An isoleucine lodged in a run of acidic loop residues stands out on the surface of this target, an Immunity protein 63 domain-containing protein from Eubacteriales. Facing it is a helical minibinder of 90 residues. Every structure and every verdict on binding below is a computational prediction, with nothing measured.

Target sequence: MSYSDEINIRIQKAKNKAKKYIEKEQLVSFMNNTKWEEFRKAMLEEMPFPPPYILKTIYEIEDDSKYYAHFSSDVNYLGGYDEESFVWLQYYLIEWIKVRPRYYKVQGGILASKKIIHDAEKEFIEILNKYYINYEKDNDLYVIYGYKRIG

Starting binder: MKSYEEVLEELSRFKFEFMYLVPDSKRLFDKIGKVIYYAYMAIDGDELDKRDAIRAMESLIDYVEENAPPSPARDELISILRELIAKLRQ

Backbone model:
């Protein structure tokens, strides 16, 4: 058995494990690899800046805790959308992504520092519409579901 | 005596509670998510799957020890990770 064959066996094993989990948890698919790839590339190549996001995989457990509110305000960092940052997880593992299409920088001196908001919401919506990517707005967040749970 | 899977479920909670651990939460958030993925792949996994999970867990422990101020939440996270590593090495 070659090294290449061994890698392919592990890749297929991971895919089969995900398929069993998706079936067991009755997850309903709303994206595919092609649409995720179009989204990822658009965030890198067509957006004025790569917008910050948080991402949940199918294997992670959500709690009813209010501690989930962390991403409820603007952040001072950008999202990672290159293959190593975004695709290190396989697209079929993405349950949802929550995107803020803006971020801030702090500018100014000791006495007068201020937040400067960089807002690309219009560009973000235009890209989602261009590629026929469904989304739901939750306050300031744009939620794109790879899967939804029945129940 | 919690099972590996039961301990792994506790780890998911920390991804969504990470605001108490570090000032720059994005990097910690991403690392915890990556550990959860590799830990899940190690369920019924071969020795390579287990090795990858242990490496990810040790990397997160090192990161937290270097970058997070001492706190009960930090200690709990490290304790959970060490328990998972121990179960994988059996």
């Amino acid at each position: 058995m070659s090294y290449s064959d061994e890698i392919n066996i592990r890749i297929q094993k991971a895919k089969n494990k995900a398929k069993k989990y998706i079936e067991k948890e009755q997850l309903v698919s709303f994206m595919n690899n092609t649409k995720w790839e179009e989204f990822r590339k658009a965030m890198l190549e067509e957006m004025p800046f790569p917008p910050p996001y948080i991402l949940k995989t199918i294997y992670e457990i959500e709690d009813d805790s209010k501690y989930y509110a962390h991403f409820s305000s603007d952040v001072n960092y950008l999202g990672g959308y290159d293959e190593e940052s975004f695709v290190w997880l396989q697209y079929y593992l993405i349950e949802w992504i929550k995107v803020r299409p803006r971020y801030y920088k702090v500018q100014g001196g000791i006495l007068a520092s201020k937040k400067i908001i960089h807002d690309a919401e219009k560009e973000f919506i235009e890209i989602l519409n261009k590629y026929y990517i469904n989304y739901e707005k939750d306050n300031d967040l744009y939620v794109i579901y790879g899967y939804k749970r029945i129940g | 005596m919690k099972s590996y899977e039961e301990v792994l479920e506790e780890l998911s909670r920390f991804k969504f509670e990470f605001m108490y651990l570090v000032p720059d939460s994005k990097r910690l958030f991403d690392k915890i998510g990556k550990v959860i993925y590799y830990a899940y792949m190690a369920i019924d996994g071969d020795e390579l799957d287990k090795r990858d999970a242990i490496r990810a867990m040790e990397s997160l422990i090192d990161y937290v020890e270097e970058n997070a101020p001492p706190s009960p939440a930090r200690d709990e996270l490290i304790s959970i990770l060490r328990e998972l590593i121990a179960k994988l090495r059996q």

Each step makes one or more swaps in the incumbent, the best binder so far, and is judged against it.

## Step 1: position 40

Q: Binder Y40, in helix 2, rests against target K17, Y21 and Y59 and makes a backbone hydrogen bond to that lysine. What does Y to W at position 40 do?

A: It is predicted to diminish binding. W40 touches the same three residues but loses the hydrogen bond, perhaps because the larger ring displaces the backbone.

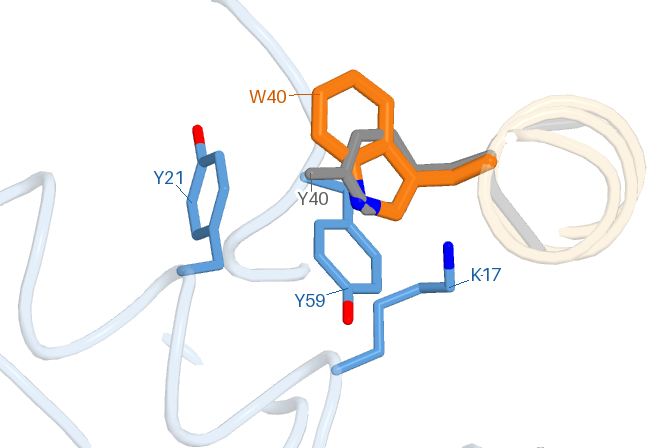
Y to W at position 40 beside target K17, Y21 and Y59, with the old side chain gray, the new one orange and target residues blue. Each close-up shows one of several predicted models, with close polar atoms joined by dashes; only those that persist from model to model count as bonds in the text.

## Step 2: positions 16, 17, 29 and 48

Q: Binder F16, F29 and L48 lie against target Y68, I54 and R10 respectively, while binder E17 grazes Y67. What follows from F to R at positions 16 and 29, E to A at 17 and L to N at 48?

A: This is a poorer predicted binder. The pose shifts, R16 moves to target K66 and Y67, R29 and N48 hardly touch, and A17 has no lasting contact. Making three hydrophobic contacts polar probably costs packing.

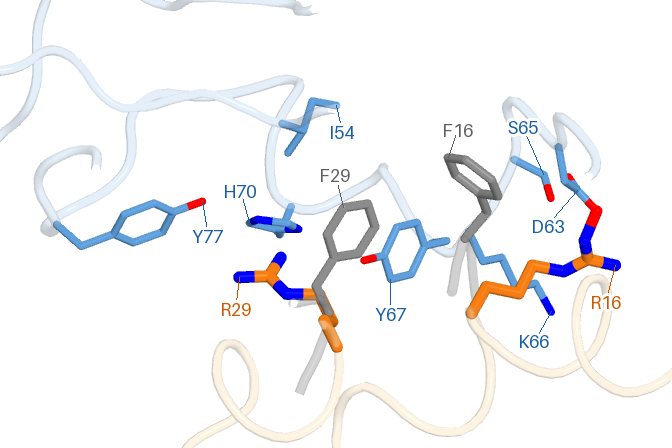
F to R at positions 16 and 29, with target I54, K66, Y67, H70 and Y77.

## Step 3: positions 17, 25, 29 and 72

Q: Binder F29 meets target I54, binder E17 and S25 brush Y67 and H70, and binder P72 makes no stable contact. How do E to K at position 17, S to D at 25, F to W at 29 and P to E at 72 fare?

A: Together they are predicted to boost binding greatly, giving a new incumbent. W29 keeps I54, binder K17 settles against target Y68, and D25 and E72 hold no contact. Binder F16 adds target K56, I61 and E62. A larger ring and a positive charge near the acidic loop may both help, but no swap can be credited alone.

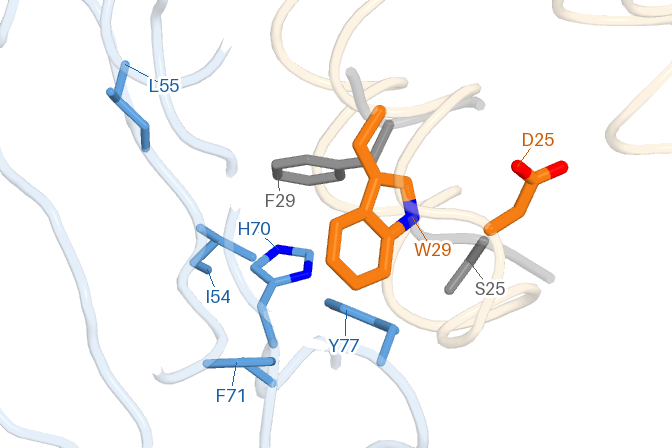
F to W at position 29 and S to D at 25, with target I54, L55, H70 and Y77.

## Step 4: position 9

Q: Binder E9, in helix 1, leans on target I61. What comes of shortening it, E to D at position 9?

A: Predicted binding is about the same, so the incumbent stays. D9 still reaches I61, suggesting that side-chain length matters little here.

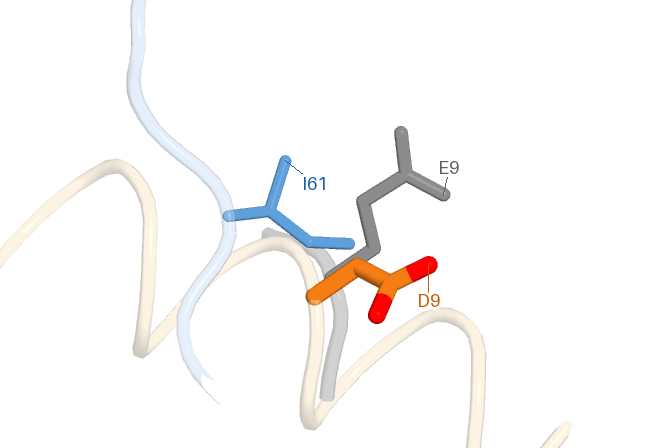
E to D at position 9, next to target I61.

## Step 5: position 36

Q: Binder I36, in helix 2, sits against target E60. What is the effect of I to F at position 36?

A: The result is a far poorer predicted binder. F36 still touches E60, but binder F16 loses target K56, I61 and E62. The bulky ring may push the acidic loop away from helix 1.

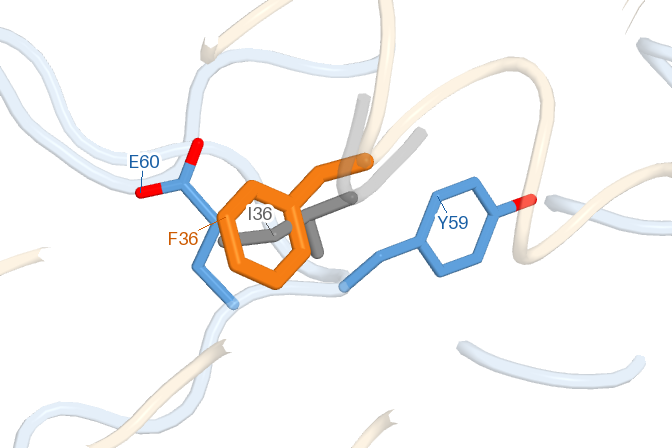
I to F at position 36, with target Y59 and E60.

## Step 6: position 76

Q: Binder E76, in helix 4, has no steady contact with the target. What happens with E to R at position 76?

A: The swap is predicted to boost binding and is carried forward. R76 makes no contact either. Elsewhere, binder W29 gains target H70 and W96, binder K17 gains D63, and binder D52 loses its salt bridge to R10. Local contacts do not explain the gain, so the effect is presumably indirect.

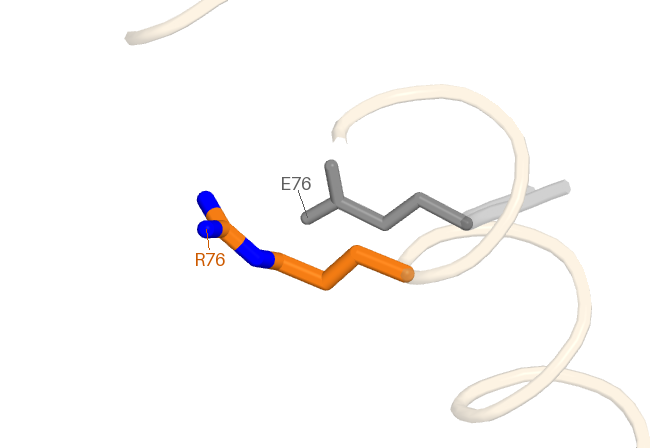
E to R at position 76, with no target residue near enough to draw.

## Step 7: positions 9, 13, 15 and 46

Q: Binder E9 touches target I61, binder R13 hydrogen-bonds to the backbone of E62, and binder K15 and D46 form salt bridges with E60 and R10. What about E to L at position 9, R to I at 13, K to Q at 15 and D to E at 46?

A: They are predicted to diminish binding sharply. The binder takes a different pose, with L9 and I13 near target T57, Q15 skimming S85 and E46 out of contact. Removing two positive charges may have released helix 1 from the acidic loop.

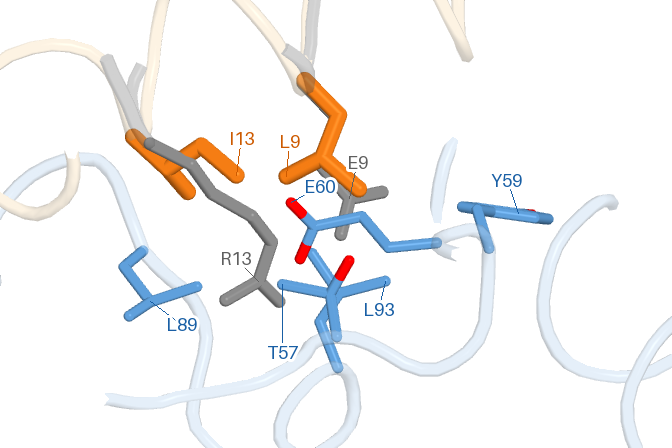
R to I at position 13 and E to L at 9, the old binder laid onto the new pose, with target T57, Y59, E60, L89 and L93.

## Step 8: positions 22, 26, 36 and 40

Q: Binder V22 has no stable contact, K26 meets target Y77, I36 meets Y59 and E60, and Y40 meets K17, Y21 and Y59. Where do V to A at position 22, K to M at 26, I to T at 36 and Y to L at 40 lead?

A: They give a much poorer predicted binder, in a shifted pose. M26 keeps Y77, but A22 and T36 hold no contact. L40 retains its backbone hydrogen bond yet packs only against Y59. Thinner packing along helix 2 is a plausible cause.

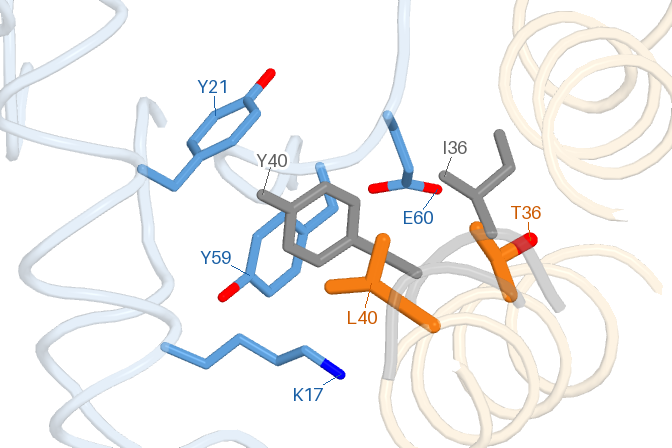
Y to L at position 40 and I to T at 36, with target K17, Y21, Y59 and E60.

## Step 9: positions 29, 34, 59 and 74

Q: Binder W29 contacts target I54, H70 and W96 and hydrogen-bonds to the backbone of L55. Binder K34 rests on target W88, while binder S59 and R74 lack steady contacts. What do W to F at position 29, K to R at 34, S to D at 59 and R to A at 74 do?

A: The set is predicted to diminish binding. R34 keeps W88 and binder D59 and A74 remain unengaged, but F29 loses its hold. Phenylalanine is smaller and lacks the indole NH, which makes it the likeliest cause.

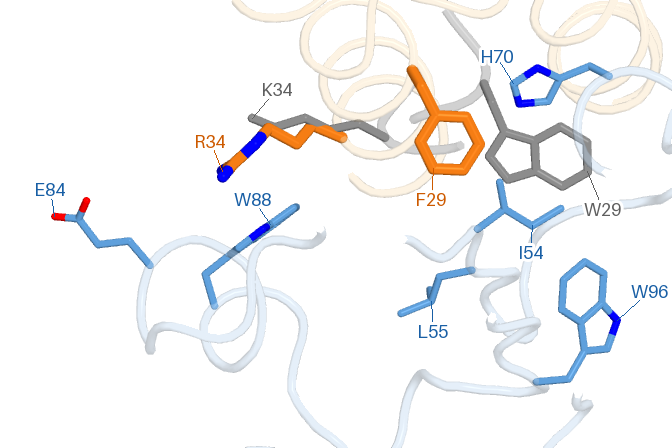
W to F at position 29 and K to R at 34, with target I54, L55, H70, W88 and W96.

## Step 10: position 23

Q: Binder P23, in the loop after helix 1, makes no lasting target contact. How does P to T at position 23 turn out?

A: This is a better predicted binder and becomes the incumbent. T23 is itself unengaged, but binder D24 now hydrogen-bonds to target H70, and binder Y20 meets A69. Removing proline's backbone constraint may let the loop settle closer.

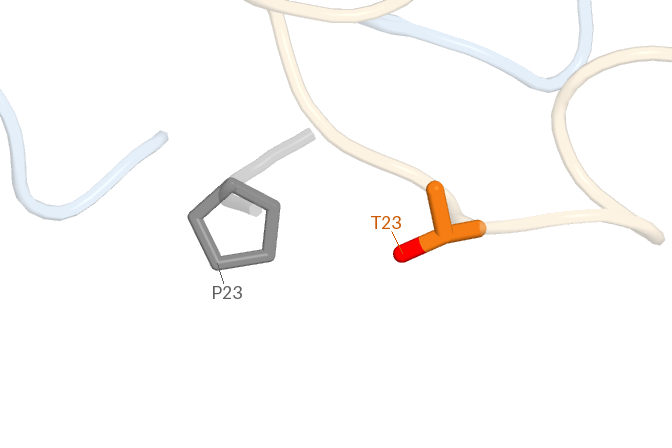
P to T at position 23, the old binder laid onto the new pose, with no target residue within drawing range.

## Step 11: positions 19, 28, 29 and 34

Q: Binder M19 touches target H70, binder L28 has no steady partner, W29 spans target I54, L55, H70 and W96, and K34 lies on W88. What results from M to A at position 19, L to A at 28, W to Y at 29 and K to R at 34?

A: A poorer predicted binder results. Y29 keeps I54, H70 and the hydrogen bond to L55 but packs less widely. R34 stays on W88, neither alanine makes contact, and binder D24 loses H70. Smaller side chains probably leave this patch underfilled.

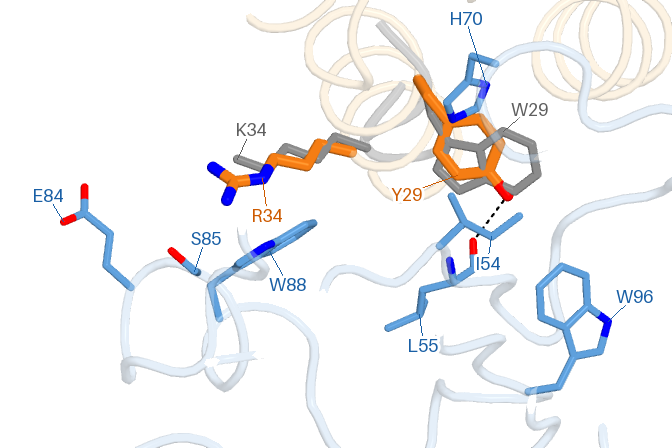
W to Y at position 29 and K to R at 34, with target I54, L55, H70, W88 and W96.

## Step 12: position 9

Q: Binder E9 still leans on target I61. What does E to I at position 9 bring?

A: Predicted binding is essentially unchanged, and the swap is not kept. I9 only grazes I61, and binder R13 loses its hydrogen bond to target E62. The position seems too peripheral to reward a hydrophobic side chain.

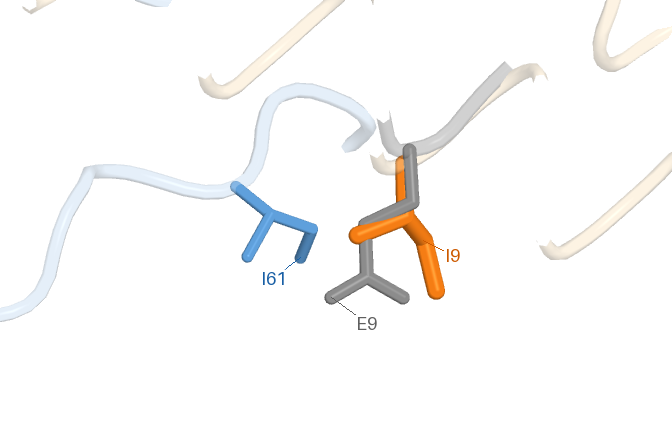
E to I at position 9, beside target I61.

## Step 13: position 34

Q: Binder K34 lies against target W88. How does K to V at position 34 compare?

A: It is predicted to leave binding about level, and the incumbent stands. V34 also touches W88, so the contact probably needs only some hydrocarbon, with no requirement for charge.

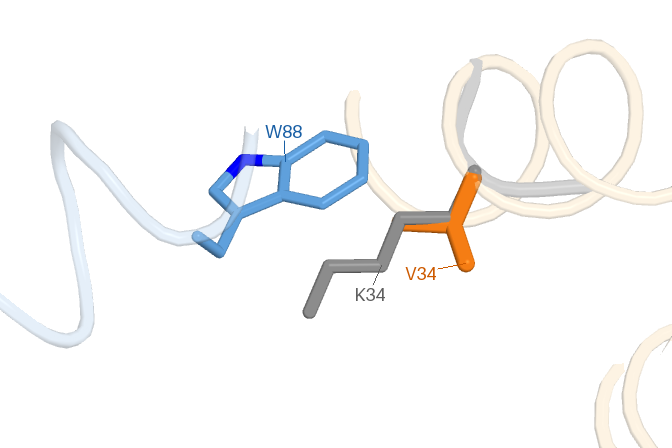
K to V at position 34, against target W88.

## Step 14: position 37

Q: Binder Y37, in helix 2, contacts target Y59 and L93. What follows Y to A at position 37?

A: Predicted binding barely moves, so Y37 stays. A37 just brushes target Y59 and L89, while binder M41 gains K13 and W29 loses W96. The ring apparently contributes less than its contacts suggest.

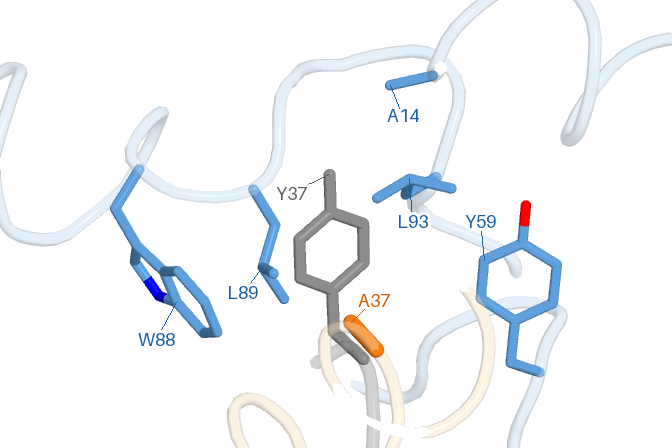
Y to A at position 37, with target A14, Y59, W88, L89 and L93.

## Step 15: positions 9, 13, 15 and 43

Q: Binder E9 touches target I61, R13 engages E62 and D64, K15 pairs with E60, and the backbone of I43 hydrogen-bonds to target K17. What comes of E to G at position 9, R to E at 13, K to E at 15 and I to K at 43?

A: These swaps are predicted to diminish binding severely. G9 scarcely touches I61 and K43 has no stable contact. Binder E13 and E15 now lie near target D63 and E60, so repulsion has probably replaced attraction.

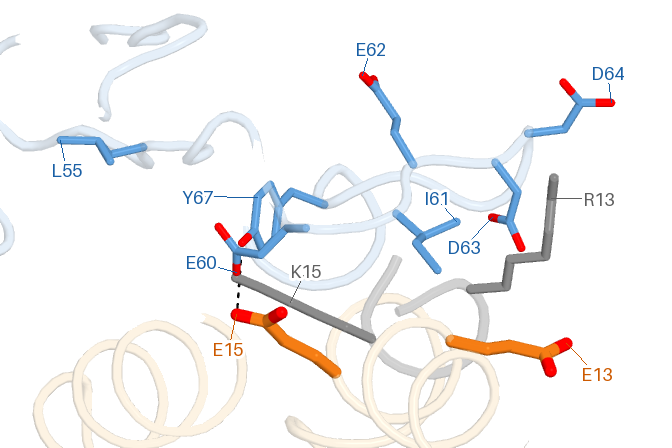
R to E at position 13 and K to E at 15, facing target E60, E62, D63 and D64.

## Step 16: position 48

Q: Binder L48, in helix 3, rests on target R10. What does L to W at position 48 do?

A: The predicted binding is much as before, and L48 is retained. W48 meets only R10, suggesting room for a ring but little extra surface to bury.

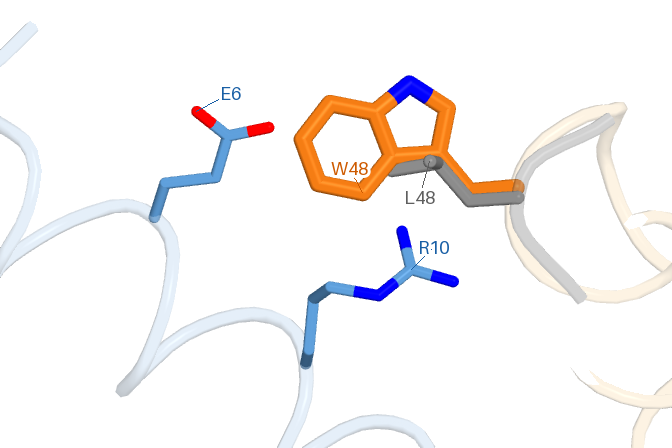
L to W at position 48, with target E6 and R10.

## Step 17: positions 16, 36, 43 and 49

Q: Binder F16 nestles among target K56, E60, I61, E62, Y68 and W96. Binder I36 meets Y59 and E60, I43 bonds to target K17, and D49 pairs with R10 and K13. How do F to W at position 16, I to G at 36, I to Q at 43 and D to E at 49 fare?

A: This is a far poorer predicted binder. W16 gains target L55 but loses I61 and Y68, G36 and Q43 lose contact, and E49 keeps only K13. Binder W29 also loses its hydrogen bond. Crowding at 16 and a gap at 36 could both contribute.

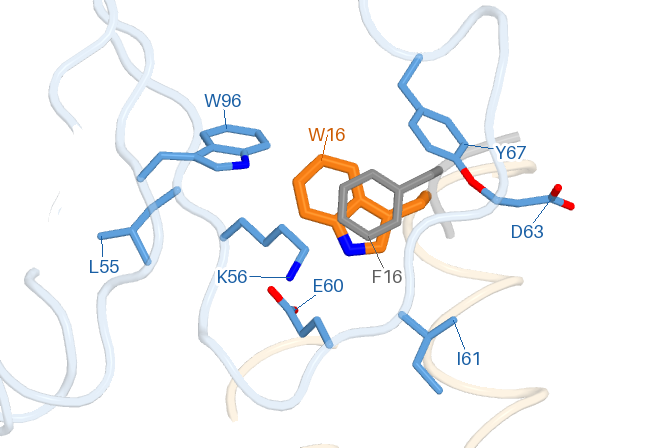
F to W at position 16, with target L55, K56, E60, I61 and W96.

## What this target wants

The best design comes from step 10 and carries the swaps of steps 3, 6 and 10. It is a far better predicted binder than the start, with a confidently modelled interface.

Final binder: MKSYEEVLEELSRFKFKFMYLVTDDKRLWDKIGKVIYYAYMAIDGDELDKRDAIRAMESLIDYVEENAPPSEARDRLISILRELIAKLRQ

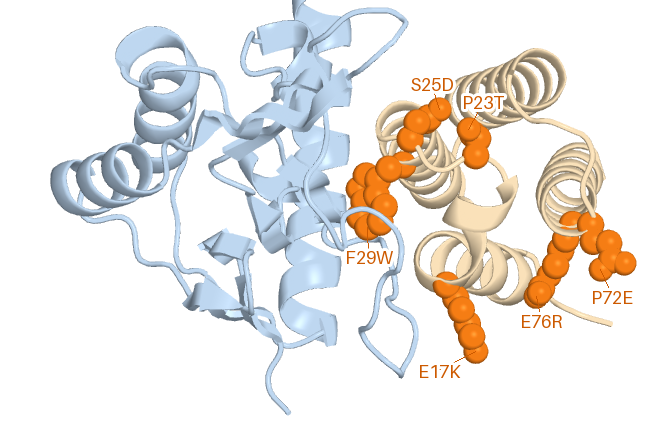
The final complex, target pale blue and binder pale orange, with side chains that differ from the start as orange spheres.

The predictions favor a close-fitting hydrophobic center on the binder: F16 against the loop around target I61, W29 across target I54, L55 and H70, a medium-sized I36 by target Y59 and E60, and Y40 against target K17 and Y21. Around it they favor complementary charges, with binder R13 and K15 facing the acidic loop and binder D46 and D49 facing target R10 and K13. Support for several of these comes only from combined swaps.

Binder T23 and R76 help in the models without touching the target, while positions 9, 34, 37 and 48 tolerate the single swaps tried. The predictions argue against larger rings at 36 or 40 and, less directly, against shrinking 29 or 36 or removing the positive charges at 13 and 15.